# Shaping a nanobody for an archaeal exosome protein

How does a binder grip a mostly helical surface where acids, small polar groups and greasy side chains lie together? It must cover the hydrocarbon while giving every buried charge and hydrogen-bonding group a partner. That is the problem posed by our target, an exosome protein from the TACK group of archaea. All structures and changes in binding here are predictions, and none has been measured.

Target: MGNKTEVTIDVIIHATEDMVKFQETFEDVFLITPEEFSVQIVSGHYDNPISIMTTKIVKEQAMNFVNTITSMMSKEQMDVIISNLDSMIDNSTLYLRISKQDFVENKITFQEKNAIKIKIYTPIYSKKNTIKAFTDLLKKSI

Starting nanobody: DVQLQESGGGLVQAGGSLRLSCAASGSISSFPMMGWWRQAPGKEREFVARILRSGITELADSVKGRFTISIDSAENTLALQMNRLKPEDTAVYYCFAIISGRYWGQGTQVTVSS

Modelled complex:
Amino acid sequence: MGNKTEVTIDVIIHATEDMVKFQETFEDVFLITPEEFSVQIVSGHYDNPISIMTTKIVKEQAMNFVNTITSMMSKEQMDVIISNLDSMIDNSTLYLRISKQDFVENKITFQEKNAIKIKIYTPIYSKKNTIKAFTDLLKKSI
Amino acid sequence: DVQLQESGGGLVQAGGSLRLSCAASGSISSFPMMGWWRQAPGKEREFVARILRSGITELADSVKGRFTISIDSAENTLALQMNRLKPEDTAVYYCFAIISGRYWGQGTQVTVSS
Repeated sequence: MGNKTEVTIDVIIHATEDMVKFQETFEDVFLITPEEFSVQIVSGHYDNPISIMTTKIVKEQAMNFVNTITSMMSKEQMDVIISNLDSMIDNSTLYLRISKQDFVENKITFQEKNAIKIKIYTPIYSKKNTIKAFTDLLKKSI
Repeated sequence: DVQLQESGGGLVQAGGSLRLSCAASGSISSFPMMGWWRQAPGKEREFVARILRSGITELADSVKGRFTISIDSAENTLALQMNRLKPEDTAVYYCFAIISGRYWGQGTQVTVSS
């Protein structure tokens, strides 16, 4: 799993949010520097700029991210993911959504709205084996 | 409200060893992550090493093979064993922890003379 794992992170930052707080958390906790993100600014009709922070990390860095984020999850959160892997995996990719508000406070909370989008890809050909691989990965952090 | 206190810094000749310790006011074996960063004069801080609650460690490429990070549960301390020190390792070393926030120690000076 390790050296072929890829992680994509997408964060939409609204005008009322502080990009620096997200950058500091990514760097201090996950060792992803601001320079590793692509930032696209999109202006709305009412002068409300939206910043889209995107990065793709691979190999050892991707595995370090996975190990870090899972270490920050509670046992209850891990049990929820493991129980729902079949619905959270598509095309060898595990999809996670976590709270933006909690993230900048160094807390990992699953949240559908106002969330950081995380995609964890591993090139495994069957869904059964993909589910097993992610199950083993998540249990390793417990 | 977690307090971190580094110790073990000092002056050492190149090729020598130092062991840094970081004491914490809570049970460190339960912290999601602890680690070390360093900052040399006139440079940005740089990552040195970290240990996750799972026991998984990561070290910066510049210190792999020379430094070891560990937790001493009996002493409730994080340790950084630094061997074969080089002048390039001269910096203030900061203990770092993630709990429900980010916590930094005050730093300890390590100076490596040639």

Numbering is sequential along each chain, not by an antibody scheme. Mutations are always in the binder, and each variant is compared with the parent sequence, the best design so far.

## Ile56→Thr/Arg102→Lys

Would swapping the parent sequence for this variant improve predicted binding?

Result: No, it is a large setback.

In the parent, CDR2's Ile56 rests against target Asn67. CDR3's Arg102 forms a salt bridge with target Asp28 and hydrogen-bonds to Thr25 and the Glu24 backbone. Threonine offers less hydrocarbon and lysine fewer hydrogen-bond donors, but the variant has no reliable pose to show which matters.

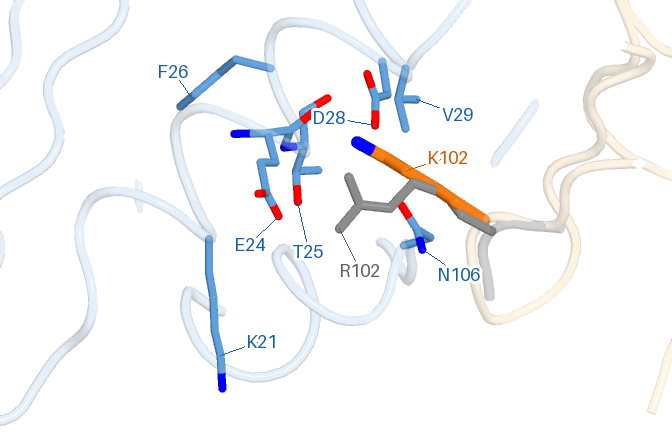
Arg102→Lys, laid onto the parent's pose near target Glu24, Thr25 and Asp28, with the old side chain gray, the new one orange and target residues blue. In every panel, a dashed line is a polar contact in that particular model; a bond that most other predictions lack is treated as absent in the text.

## Ser54→Trp/Arg102→Gln

Is this variant's predicted binding better, worse or tied?

Result: Worse.

Ser54 in CDR2 only grazes the target's C-terminal end, whereas tryptophan lies against Ser141 and Ile142 and hydrogen-bonds to the Ser141 backbone. Neutral Gln102 still touches target Asp28 and Asn106 but loses the salt bridge and hydrogen bonds, which probably outweighs that gain.

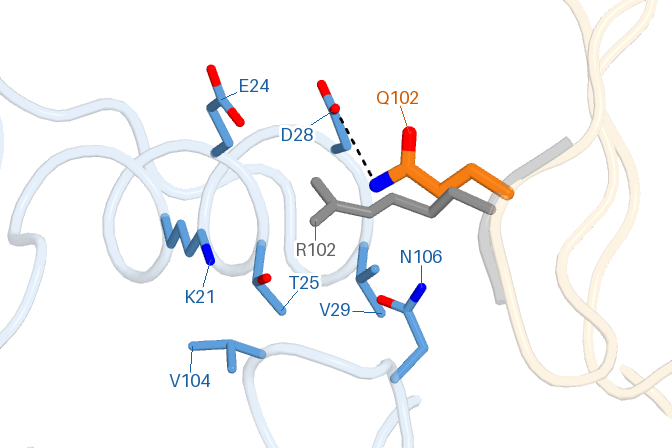
Arg102→Gln beside target Glu24, Thr25, Asp28 and Asn106.

## Met33→Ile/Leu52→Ser

Briefly, what does this pair do to modelled binding?

Result: Essentially nothing.

Residue 33 in CDR1 trades contact with target Val29 for Thr68. In CDR2, Leu52 covers target Asn67 and Ser71, while the smaller serine merely brushes Ser71. Either both mutations are mild or their effects cancel.

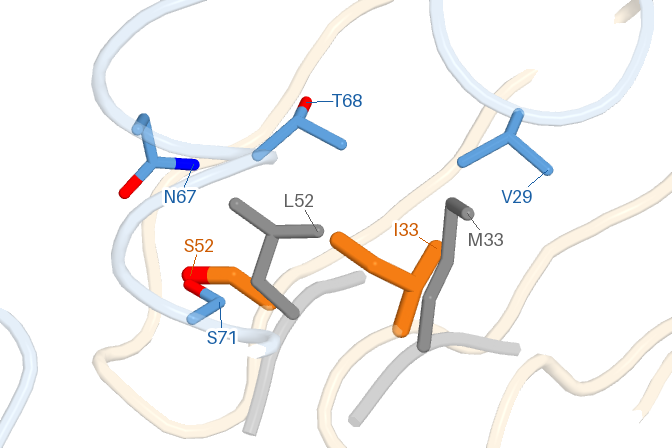
Met33→Ile/Leu52→Ser among target Val29, Asn67, Thr68 and Ser71.

## Ile56→Leu/Gly101→Tyr

Does this variant retain less predicted affinity than the parent sequence?

Result: Yes, far less.

No dependable pose emerges. Leucine changes the branching of the side chain facing target Asn67, and tyrosine puts a ring where CDR3's glycine skims target Glu105 and Asn106. Crowding or loop strain is plausible, but either mutation could be responsible.

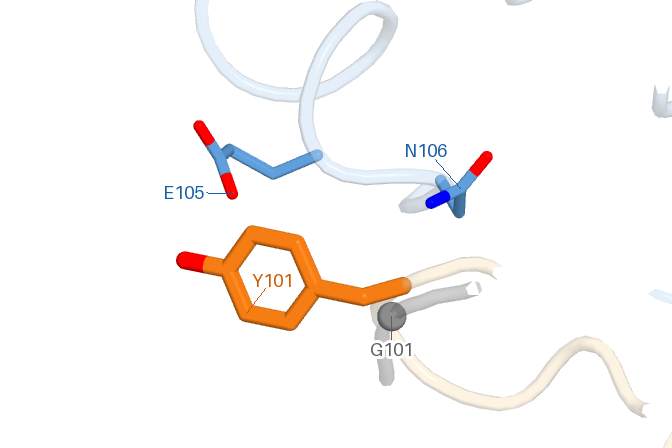
Gly101→Tyr, laid onto the parent's pose near target Glu105 and Asn106.

## Pro32→Asp/Glu58→Gln

True or false: this variant is expected to outperform the parent sequence.

Result: True, and it becomes the new parent.

Asp32 in CDR1 touches target Met72 just as proline does. Gln58 in CDR2 stays against target Asn64 but gives up a hydrogen bond, and binder Met33 shifts from target Val29 to Met72. These contacts do not explain the gain; removing a charge near target Glu60 or freeing CDR1 from proline might help.

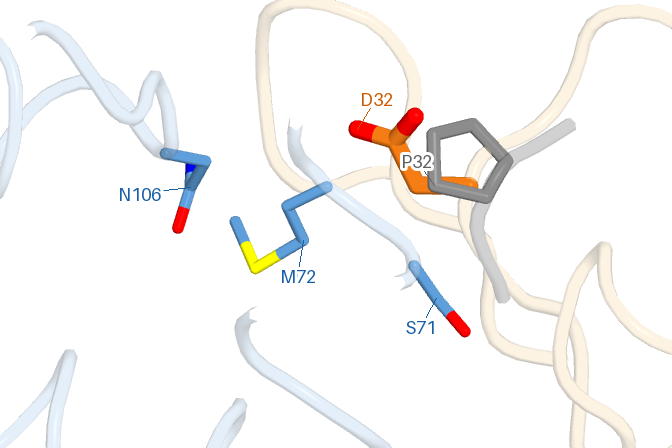
Pro32→Asp near target Ser71, Met72 and Asn106.

## Ser100→Thr/Arg102→Gly

Assuming this variant were built, would it beat the parent sequence?

Result: Probably not; it is predicted to fall short.

Residue 100 in CDR3 loses its faint contact with target Glu105. Gly102 abandons the Asp28 salt bridge and arginine's hydrogen bonds, barely reaching target Asn106, and binder Met33 leaves target Met72. The missing positive charge is again the likely cost.

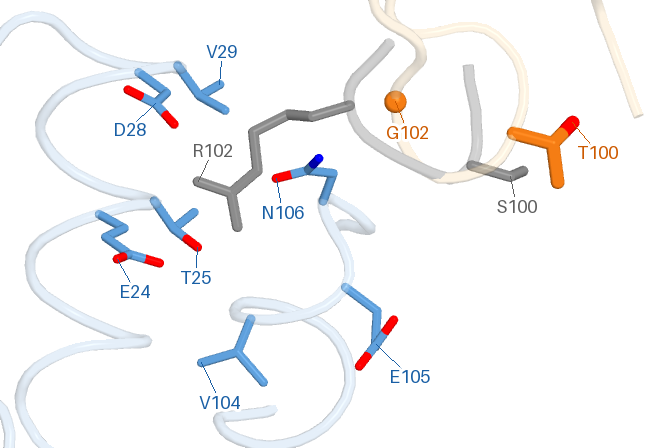
Ser100→Thr/Arg102→Gly near target Asp28, Glu105 and Asn106.

## Arg53→Asp/Phe96→Tyr

Would trading the parent sequence for this variant help modelled binding?

Result: No, it sets us back a long way.

Arg53 in CDR2 hydrogen-bonds to the target's Ser71 backbone, and aspartate loses that bond. Phe96 in CDR3 lies against target Asp28, which tyrosine hardly touches. Binder Arg102 also loses its bond to the Glu24 backbone. With both loops disturbed, we cannot apportion the damage.

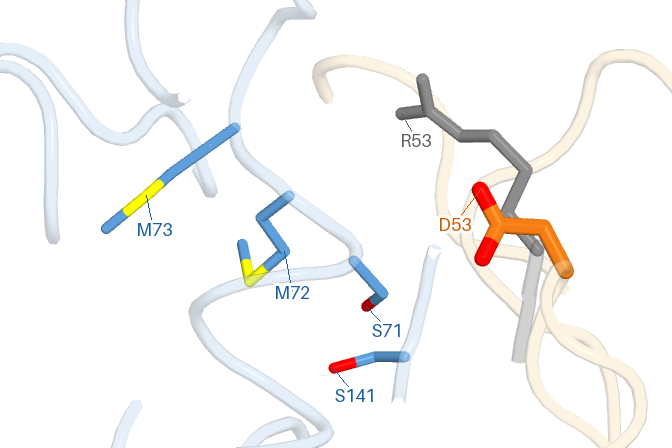
Arg53→Asp near target Ser71, Met72 and Met73.

## Gly101→Ser/Arg102→Asn

How would you tag this variant's predicted binding: better, worse or tie?

Result: Much worse.

The binder finds no convincing placement. Short, neutral asparagine cannot replace arginine's salt bridge to target Asp28, and serine may restrict a backbone conformation that Gly101 allows beside target Asn106.

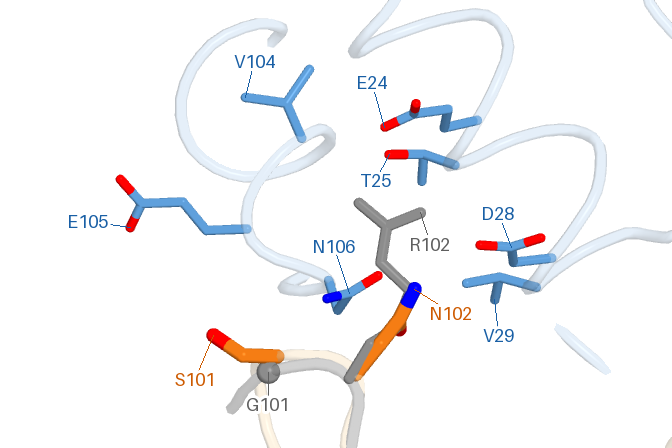
Gly101→Ser/Arg102→Asn, laid onto the parent's pose near target Asp28, Glu105 and Asn106.

## Arg50→Phe

In brief, how does this mutation affect computed binding?

Result: It impairs it severely.

Arg50 in CDR2 lies against target Leu31 and hydrogen-bonds to Thr68 and the Val29 backbone. Phenylalanine can make neither bond, and the pose becomes uncertain. This single mutation suggests that arginine's reach and donors help anchor the interface.

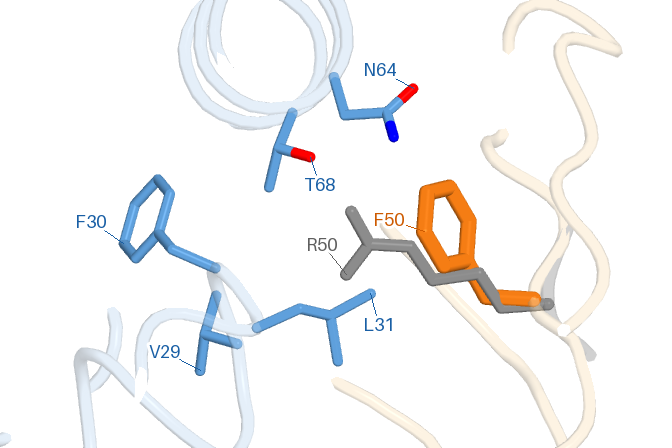
Arg50→Phe, laid onto the parent's pose near target Val29, Leu31 and Thr68.

## Ser54→Pro/Ser100→Trp

Is this variant expected to hold less affinity than the parent sequence?

Result: Yes, much less.

Trp100 gains contact with target Lys107, but Pro54 loses serine's contact with target Ser141, and binder Ile56 leaves target Asn67. Proline may distort CDR2, or the bulky ring may displace the binder.

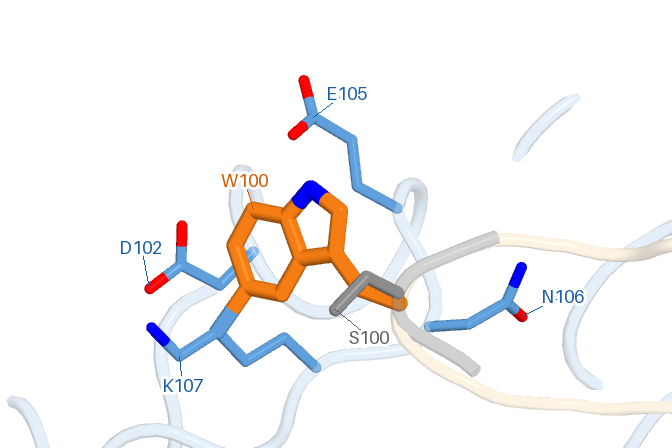
Ser100→Trp near target Glu105, Asn106 and Lys107.

## Arg102→Lys

True or false: this variant would outdo the parent sequence in predicted binding.

Result: False, the two roughly tie.

Lysine keeps the salt bridge to target Asp28 and the packing against Asp28 and Asn106. Arginine's hydrogen bonds vanish, as does binder Ile98's contact with Asn106, at little apparent cost. Charge and reach seem to be what count, which casts suspicion on Ile56→Thr in the first variant, although the parent has since changed.

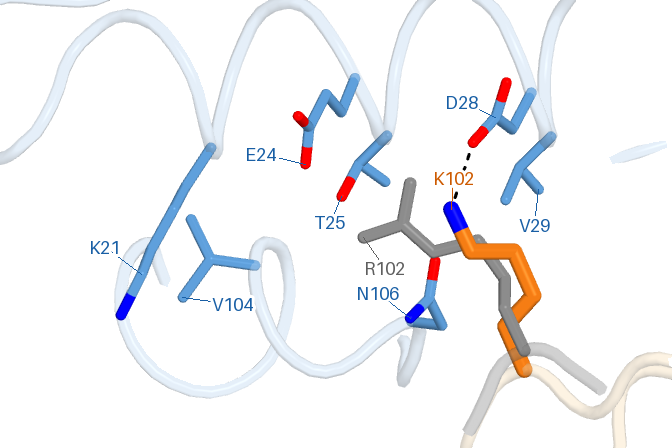
Arg102→Lys beside target Glu24, Thr25, Asp28 and Asn106.

## Leu52→Val/Phe96→Tyr

If this variant were made, would it bind better than the parent sequence?

Result: Probably not; it is predicted to fall far short.

Val52 keeps target Ser71 but loses Asn67, and Tyr96 again withdraws from target Asp28. Regained contacts, binder Met33 with target Val29 and binder Gln58's hydrogen bond to target Asn64, do not compensate. Since even serine is tolerated at 52 in an earlier pair, tyrosine's added hydroxyl is the stronger suspect.

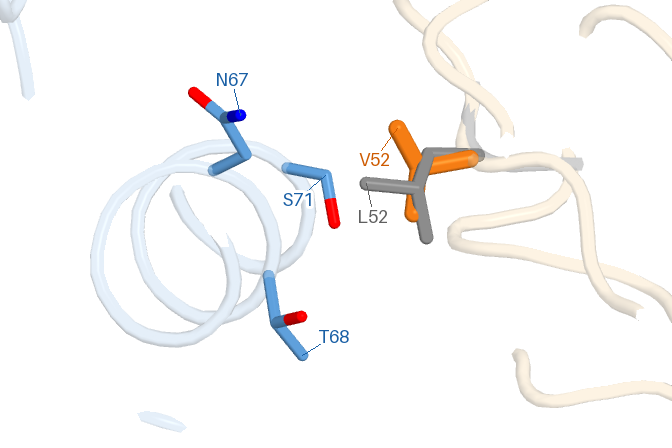
Leu52→Val near target Asn67, Thr68 and Ser71.

## Leu52→His/Gly101→Ser

Would replacing the parent sequence with this variant improve predicted binding?

Result: No, it is a major setback.

There is no trustworthy pose to inspect. Histidine's polar ring may fit poorly against target Asn67 and Ser71. Every variant replacing Gly101 also lacks a reliable pose, though each carries a second mutation.

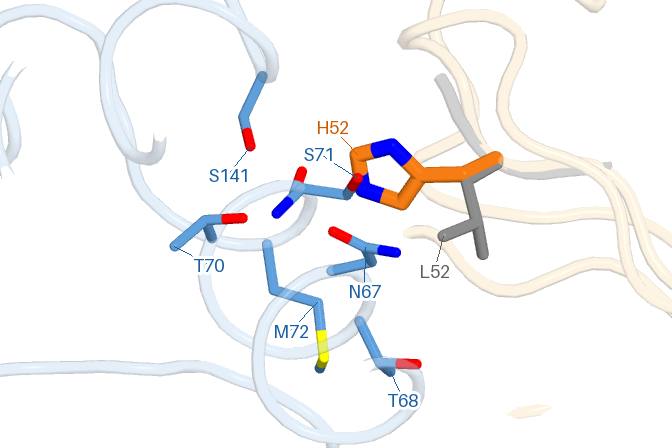
Leu52→His, laid onto the parent's pose near target Asn67 and Ser71.

## Met33→Leu

Better, worse or tie: where does the prediction put this variant?

Result: Better, and it becomes the parent sequence.

Methionine leans on target Met72, whereas leucine only brushes Val29 and Thr68, and binder Ile98 loses target Asn106. The gain belongs to this mutation, yet the contacts do not account for it. Perhaps the less flexible leucine settles CDR1.

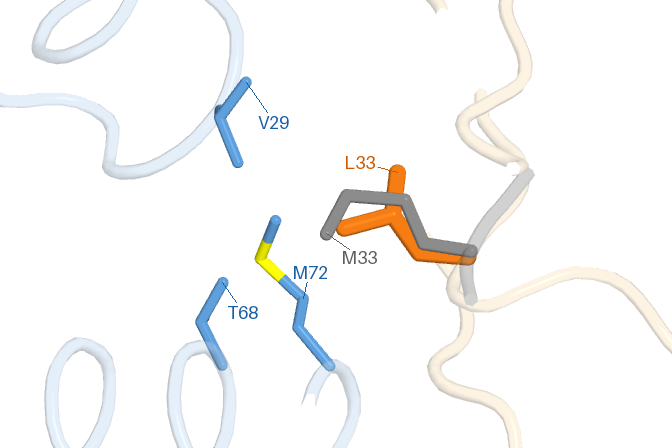
Met33→Leu among target Val29, Thr68 and Met72.

## Ser100→Gly/Arg102→Lys

Briefly, what is this pair's predicted effect on binding?

Result: It improves it, and both mutations are carried forward.

Serine grazes target Glu105, Asn106 and Lys107, and glycine only Lys107. Lys102 sheds arginine's hydrogen bonds but preserves the Asp28 salt bridge. Elsewhere, target Ser71 gains hydrogen bonds from the backbones of binder Asp32 and Arg53, plus packing from Leu52. Lysine alone ties in an earlier parent, so glycine may let the binder seat better, though it is never tested alone.

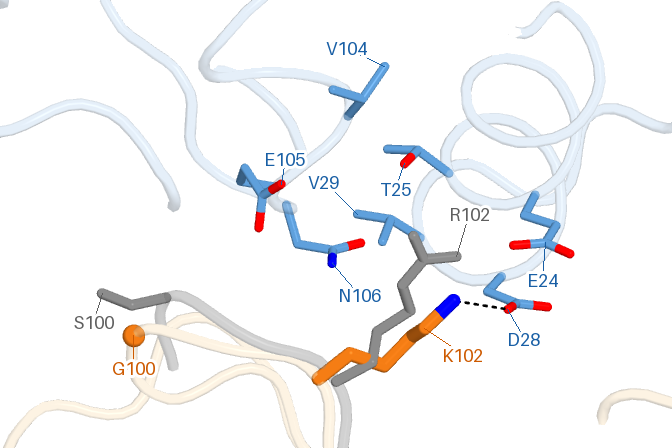
Ser100→Gly/Arg102→Lys near target Asp28, Glu105 and Asn106.

## Arg50→Tyr/Ser54→Arg

Does this variant keep less computed affinity than the parent sequence?

Result: Yes, far less.

The binder adopts a different pose. Tyr50 lies against target Met72, giving up arginine's contacts with Val29, Leu31 and Thr68. Residue 54 moves from target Ser141 to a salt bridge with Asp28. As with phenylalanine, losing the Arg50 anchor is the likely cause.

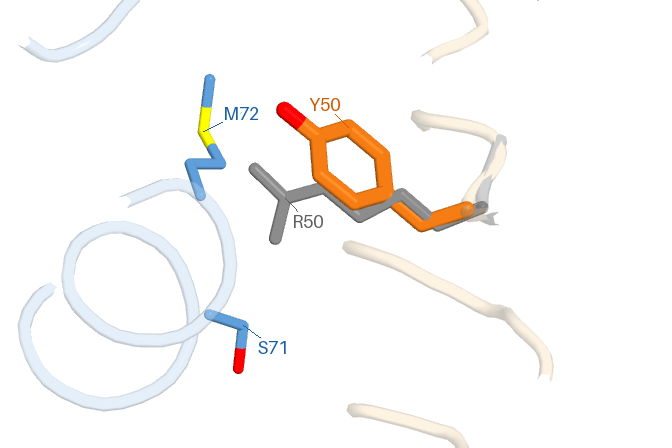
Arg50→Tyr near target Ser71 and Met72, with the parent laid onto the new pose.

## What this target wants

The best design carries Pro32→Asp/Met33→Leu/Glu58→Gln/Ser100→Gly/Arg102→Lys. Its modelled interface is confident, and its predicted binding is far better than the starting nanobody's.

Final nanobody: DVQLQESGGGLVQAGGSLRLSCAASGSISSFDLMGWWRQAPGKEREFVARILRSGITQLADSVKGRFTISIDSAENTLALQMNRLKPEDTAVYYCFAIIGGKYWGQGTQVTVSS

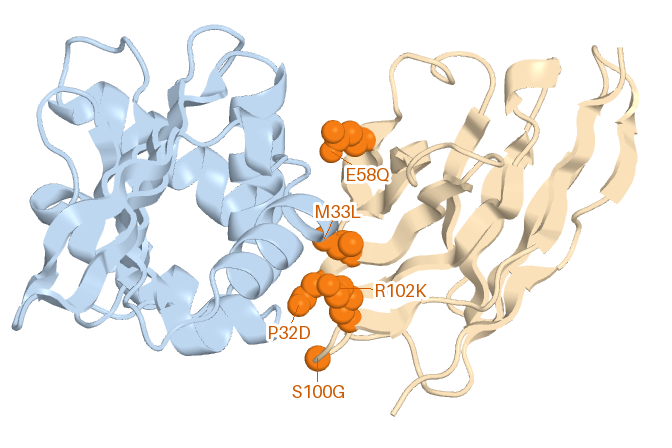
The final complex, with the target pale blue, the binder pale orange and side chains that differ from the start as orange spheres.

The predictions favor arginine at binder position 50, bridging target Val29 and Thr68, and a long, positive side chain at 102 for target Asp28. They favor leucine at 33 and, as pairs, Asp32 with Gln58 and Gly100 with Lys102. On evidence from paired mutations, they also favor keeping Arg53 by target Ser71, Ile56 by Asn67, Phe96 by Asp28 and glycine at 101.

The binder's framework supplies contacts that no variant tests: Trp37 and Phe47 cover target Leu31, while Arg45 and Lys64 pair with target Asp28 and Glu60.

The predictions argue against aromatic rings at 50, neutral residues at 102 and, less certainly, tyrosine at 96 or any side chain at 101. They also warn against adding bulk just to add contacts, since both tryptophan variants touch more of the target at that position and still fare worse.